The target is a DUF4143 domain-containing protein from Hyphomicrobiales.

Target sequence: MSPEDLVRFFHQRRFPLTDEKYLQTRIEEVFTAEGIAFEREVRLSSKDIIDFIVDGDIGIEVKIKGGKRNIYDQVSRYCAHDRIKSVVLLTAVSMGFPPEIDGKSCYVASLGRGWL

Starting antibody Fv (heavy chain H:, light chain L:, each numbered sequentially): VH: EVQLVESGGGLVQPGGSLRLSCAASGFTVSDYEMNWVRQAPGKGLEWVGEIQSRAQIGTTHYAESVKGRFTISRDDSKNSLYLQMNSLKTEDTAVYYCARKEIIYDEGMLLHGGFDPWGQGTTVTVSS VL: DIVMTQTPLSLSVTPGQPASISCKSSQSLVDSDGDIYLNWVLQKPGQSPQRLIYELSNRASGVPDRFSGSGSGTDFTLKISRVEAEDVGVYYCMQDFKLPTFGQGTKLEIK

Predicted starting complex, target first:
């Protein structure tokens, strides 16, 4: 599964936006039902835990709310880890994003906003 | 030395079609959101549509006045942006510009740099 | 769509005098980080548009410091402290908080 396929996968579905933990649980259920290989709440270091890794090397971070700078800094930290080859930011926050950080491809999947 | 050059403008009858091109140099088109903006004779600037960067898988959005008639696309191998215009109306007569939306990432700051650069424009005349 | 309203639509200014252009948005242009998505664009006679100011008050490269932008969430101002002959053109405010929209433009002329 490519990172682009994951973005399309998220865009074709509706997810609850009331709570990040509930959203993550719903994503886990959908990944399991679709037979998508994933790990959840993966520790990359003593300080970095990413919400999902798909197919062993595609990181997923889920953000319903938060500041654009903080989200960028967090994704940048994940991109520094050798295990990560690409990152998909699944977010309800309206923001642009660089297509590459530290040689890792970056993607944004938009959730539930009217101006997708 | 970033630059955008539009081409493909001309005279077309109402109901006709035309494809505009925008060639980019000095930067990679797919790294940025790209926009089309038009200016009718003697009028102000009107946004037409956008294609988002490859980070957002090239998602497109359009002004209501052109939705369903105009299609924006990108060819990464030619570093070029296109505007396919169908079902043209006399009110589509304008100079068409392409423009890059700049985003500046500096020292943990994220700044939205507006549209830079703009191309020189290409003229579309829709007339019977 | 966010409506952008400029005043005045036309200015005639003696060289060396200040100029001020107002722009009002129908909705707040402030995001959750406090960033303000208001831009100013200049189109000189016979030329394509060019970036003047981005994110409320940041001057584009090569723009003289006599140009300044300011404002709040819905009310914005472009000021030119001393107008010069090269400043002739049409000035547009533009928002990109949502799908981009432009003001009607303000034509600046030298008297």
């Amino acid at each position: 599964m490519s990172p682009e396929d994951l973005v399309r996968f998220f865009h074709q579905r509706r997810f609850p936006l009331t709570d990040e933990k509930y959203l993550q649980t719903r994503i886990e259920e959908v990944f399991t039902a679709e037979g998508i290989a994933f790990e959840r709440e993966v520790r990359l270091s003593s300080k970095d835990i990413i919400d999902f890794i798909v197919d062993g090397d595609i990181g997923i971070e889920v953000k319903i709310k938060g500041g654009k700078r903080n989200i960028y800094d967090q994704v940048s930290r994940y991109c520094a880890h050798d295990r990560i080859k690409s990152v998909v930011l699944l977010t309800a926050v309206s923001m642009g994003f660089p297509p590459e950080i530290d040689g890792k491809s970056c993607y944004v999947a938009s959730l539930g906003r009217g101006w997708l | 030395e970033v630059q955008l050059v539009e081409s493909g403008g001309g005279l077309v009858q109402p109901g006709g079609s035309l494809r505009l091109s925008c060639a980019a140099s000095g930067f990679t088109v797919s790294d940025y959101e790209m926009n089309w903006v038009r200016q009718a004779p003697g009028k102000g600037l009107e946004w037409v549509g956008e294609i988002q960067s490859r980070a957002q898988i090239g998602t497109t959005h359009y002004a209501e006045s052109v939705k369903g008639r105009f299609t924006i696309s990108r060819d990464d191998s030619k570093n070029s942006l296109y505007l396919q215009m169908n079902s043209l109306k006399t009110e589509d007569t304008a100079v068409y510009y392409c423009a890059r939306k700049e985003i500046i990432y500096d020292e943990g700051m994220l700044l939205h740099g507006g549209f830079d650069p703009w191309g020189q424009g290409t003229t579309v005349t829709v007339s019977s | 769509d966010i409506v952008m309203t400029q005043t005045p639509l036309s200015l005639s200014v003696t060289p060396g005098q200040p100029a001020s252009i107002s722009c009002k948005s129908s909705q707040s242009l402030v995001d959750s980080d406090g960033d303000i998505y208001l831009n100013w664009v200049l189109q000189k006679p016979g030329q394509s548009p060019q970036r003047l100011i981005y994110e409320l008050s940041n001057r584009a490269s090569g723009v003289p410091d006599r140009f300044s932008g300011s404002g709040s969430g819905t009310d914005f101002t472009l000021k030119i402290s001393r107008v010069e002959a090269e400043d002739v053109g049409v000035y547009y405010c533009m928002q990109d908080f949502k799908l981009p929209t432009f003001g009607q433009g303000t034509k600046l002329e030298i008297k």

All structures and outcomes described here are computed predictions, and none has been measured experimentally.

## Mutant 1: L:Asp31

L:Asp31→Gln, in CDR-L1, is predicted to leave binding about the same. The salt bridge to target Lys68 is lost, and the glutamine instead lies against target Val93 and Ser94, hydrogen bonding to the Ser94 backbone. The heavy chain gains contacts with target His11, Ser94 and Arg113, while L:Asp33 stops packing against Lys68. These gains and losses may cancel. The starting design remains the current lead.

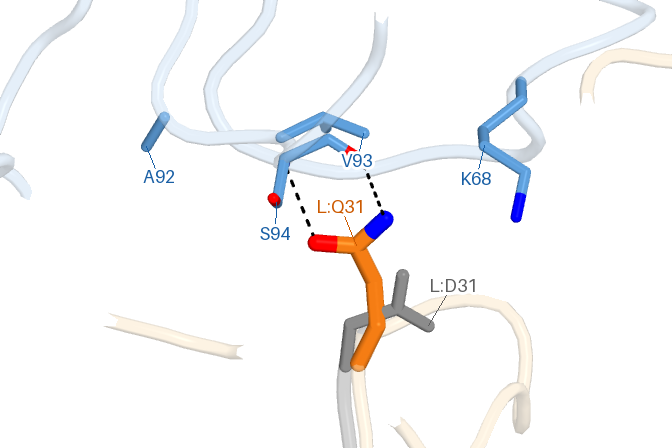
L:Asp31→Gln, with the old binder laid onto the new pose, the old side chain gray, the new one orange, and target Lys68, Ala92, Val93 and Ser94 blue. In every panel, a dashed line is a polar contact in that particular model; only those that persist from model to model count as bonds in the text.

## Mutant 2: H:Gln56

H:Gln56→Ile, in CDR-H2, is expected to reduce affinity sharply. The glutamine only grazes target Met95 and Val108, so lost contacts hardly explain the drop, and the mutant cannot be placed reliably on the target. A side chain that branches next to the backbone may fit this loop poorly.

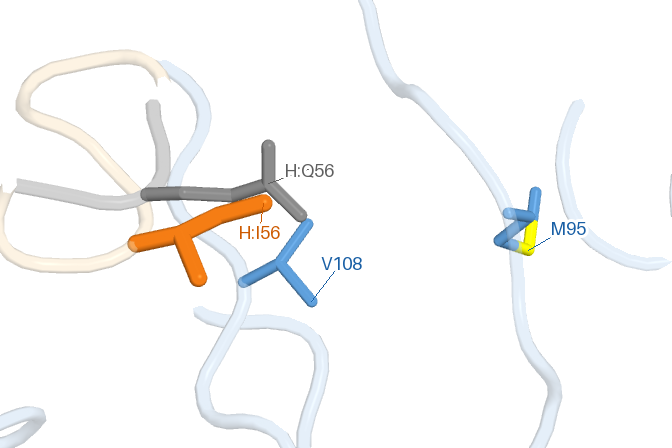
H:Gln56→Ile beside target Met95 and Val108.

## Mutant 3: H:Ala55 and H:Ile57

Together, H:Ala55→Ile and H:Ile57→Phe are predicted to weaken binding. In the current lead's CDR-H2, the alanine rests on target Pro99 and forms a backbone-to-backbone hydrogen bond with target Val108, while the isoleucine meets Glu4 and Val7 on a target helix. The mutant's binding geometry is uncertain. Both substitutions add bulk and could crowd the loop, but their effects cannot be separated.

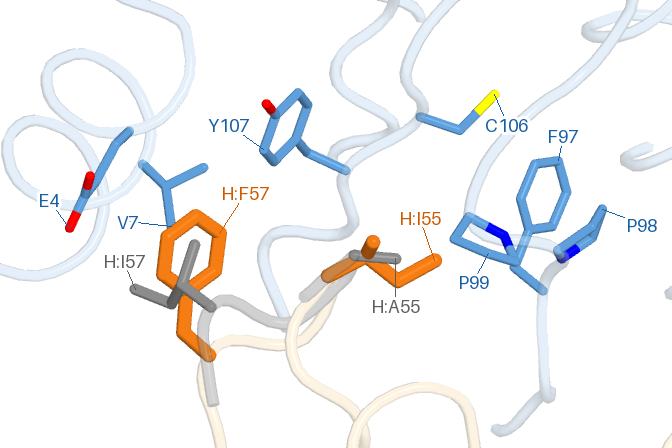
H:Ala55→Ile and H:Ile57→Phe among target residues including Glu4, Val7, Pro99 and Tyr107.

## Mutant 4: H:His112

H:His112→Asp, in CDR-H3, is inferior to the current lead by the score. The histidine makes only marginal contact with target Lys68. Aspartate could in principle pair with that lysine, but no dependable complex emerges. Since light-chain aspartates already surround Lys68, another negative charge may be unwelcome.

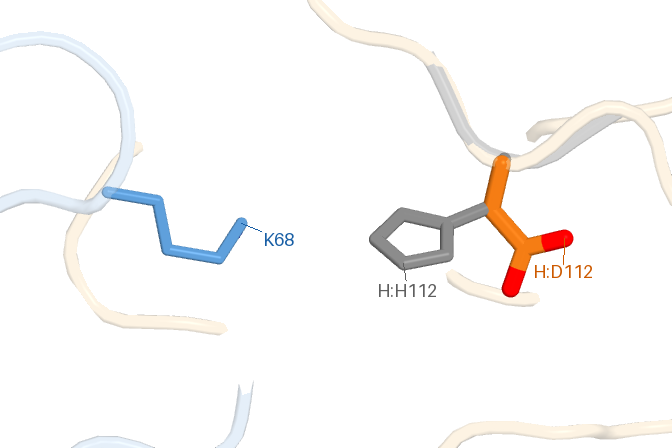
H:His112→Asp near target Lys68, with the mutant laid onto the earlier design's pose.

## Mutant 5: H:Ala55

H:Ala55→Ser is predicted to diminish binding. Serine could still make the backbone hydrogen bond to target Val108, but it adds a hydroxyl where alanine meets the nonpolar ring of target Pro99. Burying that polar group may be costly, although the mutant has no trustworthy pose in which to check this.

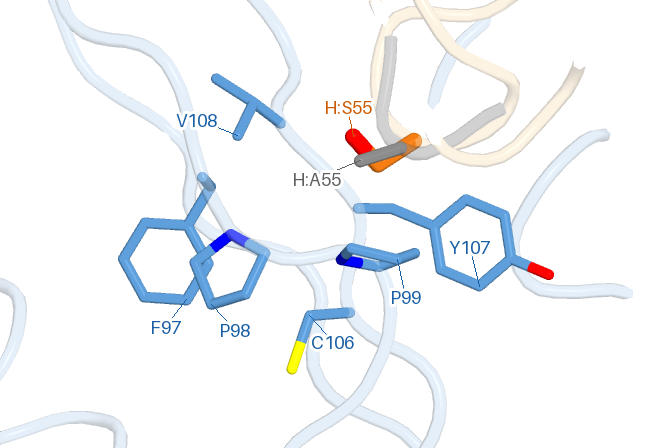
H:Ala55→Ser with target Phe97 to Pro99 and Cys106 to Val108.

## Mutant 6: H:Gly108 and L:Ser32

Pairing H:Gly108→Arg in CDR-H3 with L:Ser32→Lys in CDR-L1 is expected to enhance affinity. The glycine brushes target Arg69 and Asp73, and the arginine brushes only Arg69. The lysine gives up serine's faint contact with target Gly66 and finds no stable partner, while L:Asp33 loses its packing against target Lys68. These contacts do not explain the gain. Both substitutions enter the current lead.

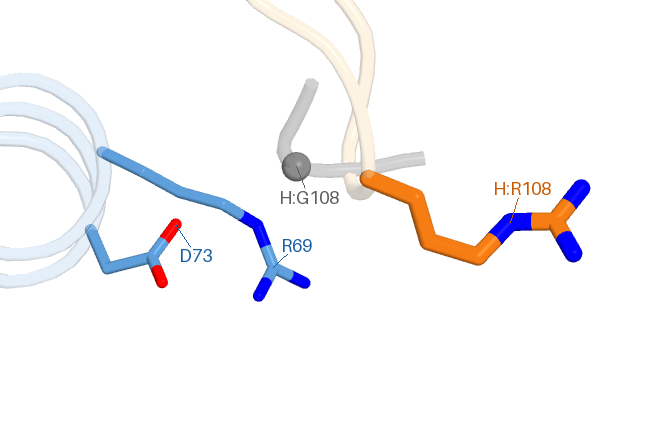
H:Gly108→Arg near target Arg69 and Asp73.

## Mutant 7: L:Tyr37

L:Tyr37→Asp, in CDR-L1, is predicted to weaken binding greatly. The tyrosine hydrogen bonds to target Lys68, and without it the antibody has no well-defined placement. Aspartate is probably too short to take over that bond, and it adds charge to an already acidic loop. The tyrosine stays.

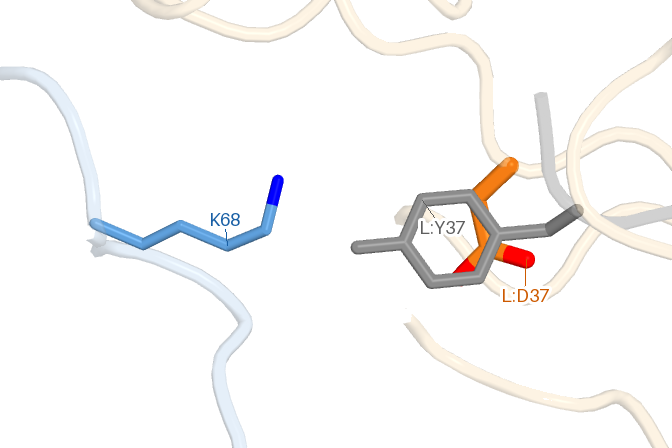
L:Tyr37→Asp beside target Lys68.

## Mutant 8: L:Lys32

The reversion L:Lys32→Ser is predicted to boost binding. Serine again lightly touches target Gly66. L:Asp33 packs against target Lys68 but loses its salt bridge to it, H:Ile103 gains packing with target Gly96, and H:Ile57 loses packing with target Tyr107.

This mutant becomes the current lead. It differs from the start only by H:Gly108→Arg, so the arginine is favorable in this background and the lysine was a handicap.

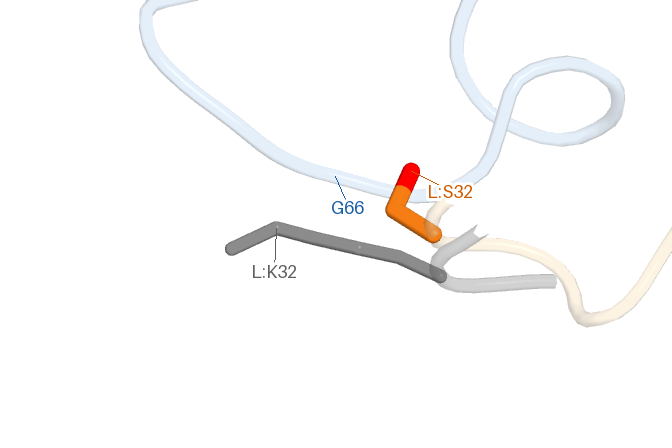
L:Lys32→Ser next to target Gly66.

## Mutant 9: H:Arg54, H:Arg108 and L:Asp35

The combination of H:Arg54→Phe, H:Arg108→His and L:Asp35→Trp is far inferior by the score. In the current lead, H:Arg54 of CDR-H2 leans on target Pro99, H:Arg108 skims target Arg69 and Asp73, and L:Asp35 of CDR-L1 forms salt bridges with target Lys68 and Arg69. The new contacts cannot be assigned with confidence. Losing those salt bridges is a plausible cause, but no substitution is isolated.

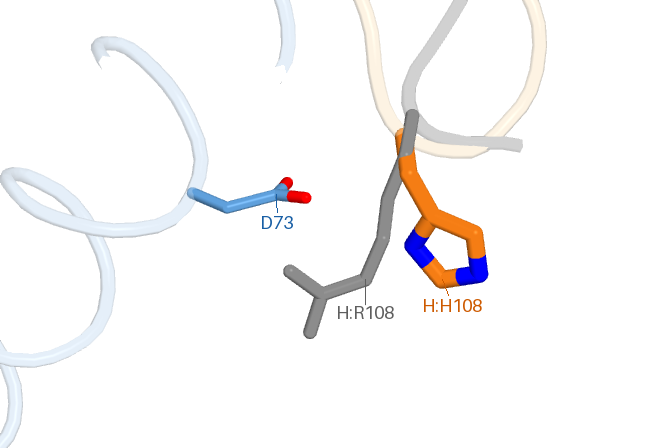
H:Arg108→His near target Asp73.

## Mutant 10: H:Ala55, H:Ile57 and H:Arg108

H:Ala55→Thr, H:Ile57→Gly and H:Arg108→Gly are jointly expected to reduce affinity severely. No convincing bound arrangement is found. Threonine brings a branched, polar group to the alanine's site by target Pro99, glycine at H:57 removes the side chain that meets target Glu4 and Val7, and the previously helpful arginine is gone. Any of these could contribute.

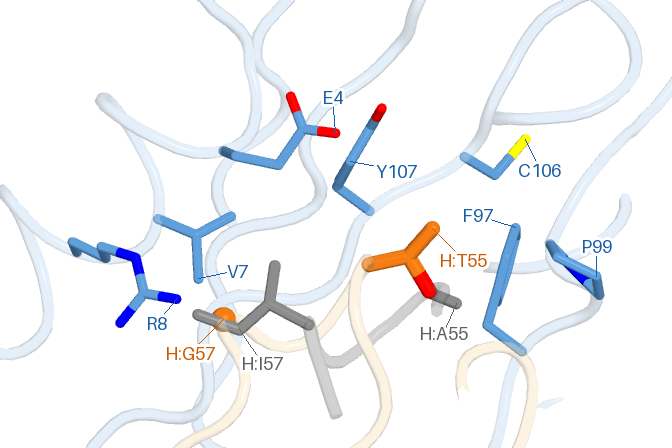
H:Ala55→Thr and H:Ile57→Gly among target residues including Glu4, Val7, Arg8 and Pro99.

## Mutant 11: H:Ile57

H:Ile57→Leu is predicted to diminish binding steeply. Isoleucine's fit against target Glu4 and Val7 gives way to an unresolved binding mode. Leucine has the same size and similar hydrophobicity but branches one carbon farther out, which suggests that the helix surface, or the loop itself, depends on isoleucine's shape.

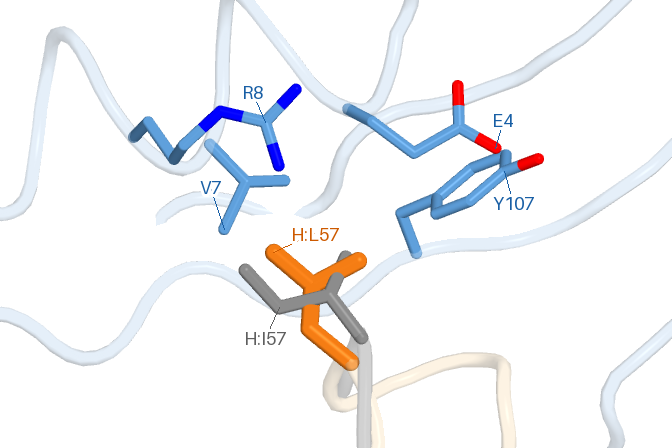
H:Ile57→Leu with target Glu4, Val7, Arg8 and Tyr107.

## Mutant 12: L:Ser32

By the score, L:Ser32→Gly is inferior to the current lead. Serine grazes target Gly66, and glycine grazes both Gly66 and Gly67. Next door, L:Asp33 regains its salt bridge to target Lys68 but loses its packing there, the reverse of the trade in mutant 8. That packing may matter, or glycine may make the loop too flexible.

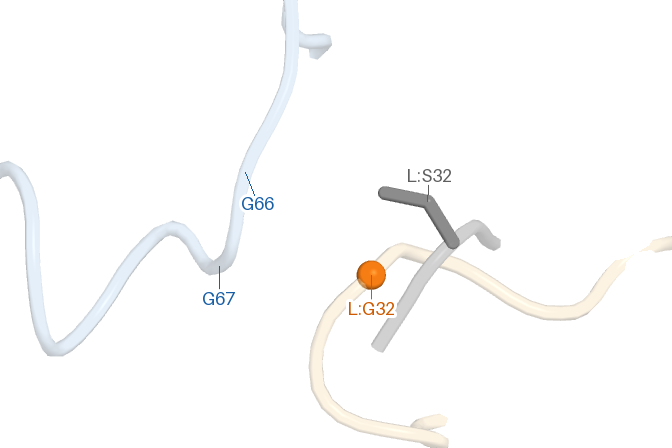
L:Ser32→Gly beside target Gly66 and Gly67.

## Mutant 13: H:Leu110

H:Leu110→Ile, in CDR-H3, is predicted to strengthen binding. Both residues make a backbone hydrogen bond to target Arg69, but isoleucine also nestles against target Lys68, Arg69 and Tyr72. Its branching seems better matched to this helical surface, where an aromatic ring adjoins the nonpolar stems of the basic side chains. The substitution joins the current lead.

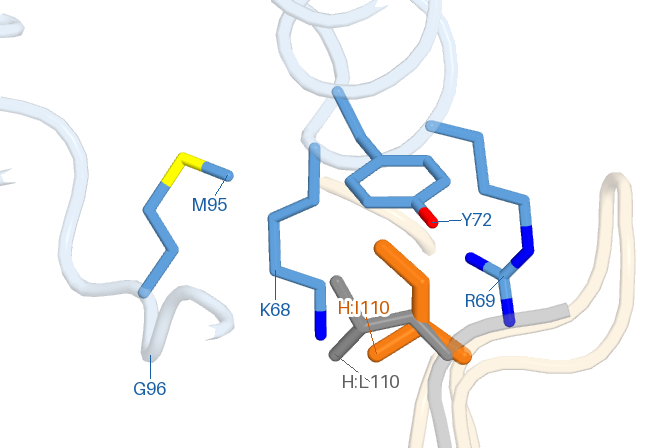
H:Leu110→Ile with target Lys68, Arg69, Tyr72, Met95 and Gly96.

## Mutant 14: H:Arg54

H:Arg54→Lys is expected to reduce affinity. Lysine keeps both the positive charge and the packing against target Pro99, so the contacts leave the loss unexplained. Arginine's flat guanidinium group may simply cover this loop better.

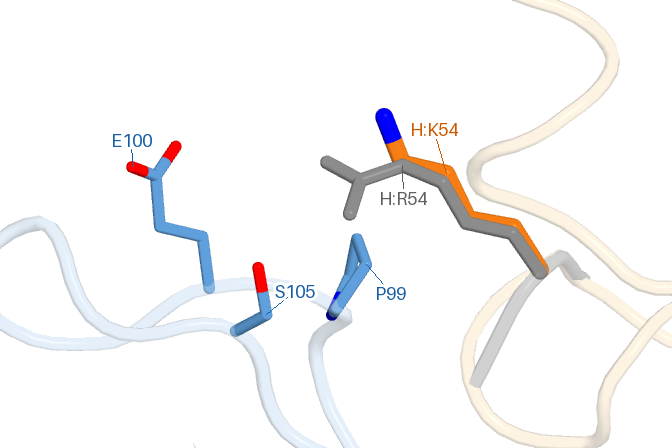
H:Arg54→Lys near target Pro99, Glu100 and Ser105.

## Mutant 15: H:His112

With H:His112→Gln, binding is predicted to weaken. A glancing contact with target Lys68 is exchanged for equally faint ones with target Met95 and Gly96. H:Gln56 gains packing with target Val108 and H:Arg108 a backbone hydrogen bond to target Arg69, but H:Tyr105 loses its packing against target Tyr72. That loss may outweigh the gains, and histidine is retained.

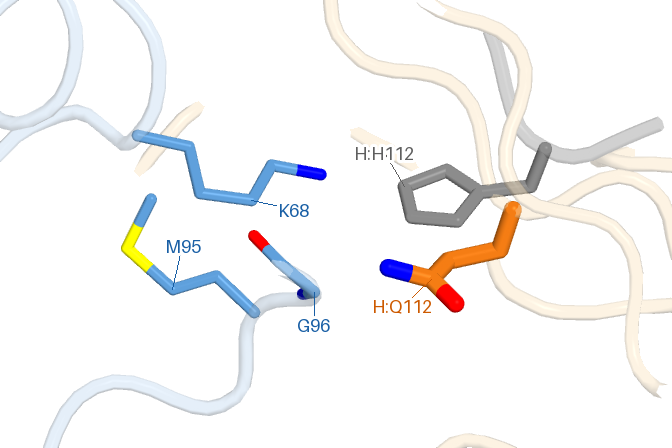
H:His112→Gln with target Lys68, Met95 and Gly96.

## Mutant 16: H:Tyr105

H:Tyr105→Met, in CDR-H3, is inferior by a wide margin in the score. The tyrosine sits against target Tyr72, Phe97 and Pro98 and hydrogen bonds to the backbone of target Gly96 and Phe97. The methionine mutant has no credible docked position, probably because its flexible side chain supplies neither the ring nor the hydroxyl.

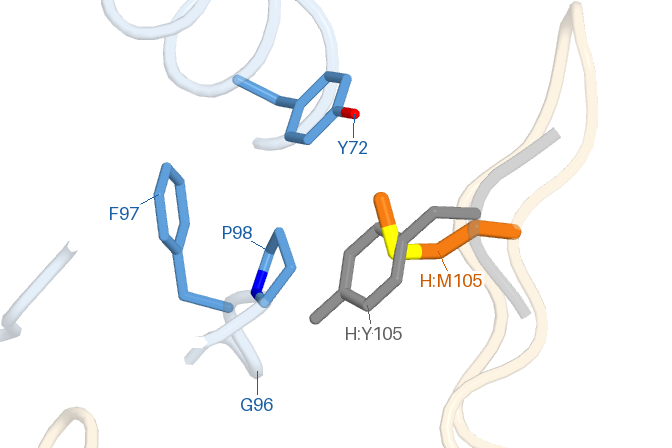
H:Tyr105→Met among target Tyr72, Gly96, Phe97 and Pro98.

## Mutant 17: H:Gln56, H:Arg108 and L:Lys98

In combination, H:Gln56→Tyr, H:Arg108→Gly and L:Lys98→Gln are expected to enhance affinity. Where H:Gln56 hardly reaches the target, tyrosine lies against target Phe97 and Val108 and hydrogen bonds to the backbone of target Met95. Position H:108 trades a salt bridge with target Asp73 for a backbone hydrogen bond to target Arg69, and H:Tyr105 gains packing with target Gly96. Neither residue at L:98, in CDR-L3, holds a steady target contact.

The new tyrosine is the likeliest contributor, but it is not tested alone. All three substitutions are carried forward.

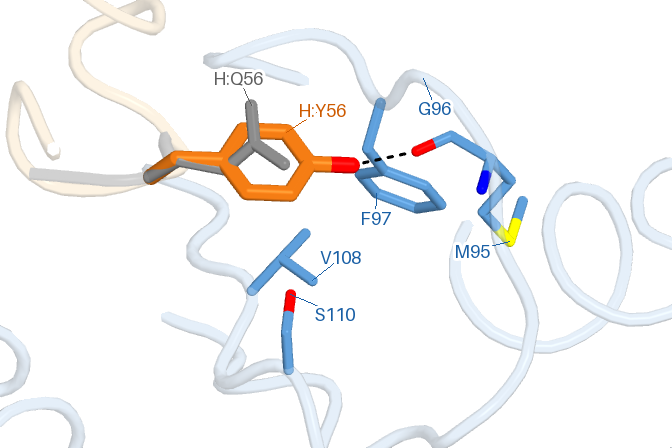
H:Gln56→Tyr with target Met95, Gly96, Phe97, Val108 and Ser110.

## The best design

Mutant 17 ranks highest and is far superior to the start by the score, although its interface is predicted with only moderate confidence. Its net substitutions are H:Gln56→Tyr, H:Leu110→Ile and L:Lys98→Gln.

Final sequence: VH: EVQLVESGGGLVQPGGSLRLSCAASGFTVSDYEMNWVRQAPGKGLEWVGEIQSRAYIGTTHYAESVKGRFTISRDDSKNSLYLQMNSLKTEDTAVYYCARKEIIYDEGMILHGGFDPWGQGTTVTVSS VL: DIVMTQTPLSLSVTPGQPASISCKSSQSLVDSDGDIYLNWVLQKPGQSPQRLIYELSNRASGVPDRFSGSGSGTDFTLKISRVEAEDVGVYYCMQDFQLPTFGQGTKLEIK

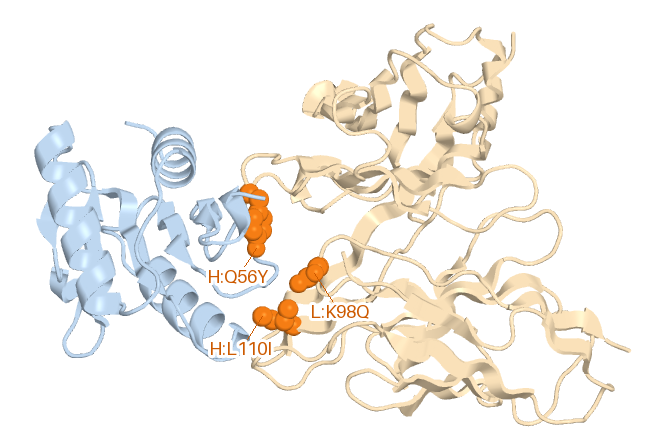
The whole final complex, with the target pale blue, the binder pale orange, and side chains that differ from the start as orange spheres.

## What the predictions favor

Around target Lys68 and Arg69, the predictions favor an acidic CDR-L1, with L:Asp31, L:Asp33 and L:Asp35 forming salt bridges and L:Tyr37 adding a hydrogen bond. Glutamine is tolerated at L:31, and serine is preferred to lysine or glycine at L:32.

Along the target's Met95 to Pro99 loop, they favor tyrosines that both pack and hydrogen bond to the backbone, clearly at H:105 and probably at H:56. Target Pro99 is best met by arginine at H:54 and a small, nonpolar alanine at H:55, whose backbone pairs with target Val108. Against the target's helices, isoleucine is preferred to leucine at both H:57 and H:110. Arginine at H:108 helps in the starting background, but the best design does without it.

The predictions argue against isoleucine at H:56, polar or probably bulky residues at H:55, aspartate at L:37, and aspartate or glutamine in place of H:His112. Even conservative substitutions shift predicted binding, so a side chain needs the shape this surface favors as well as a suitable charge or hydrophobicity.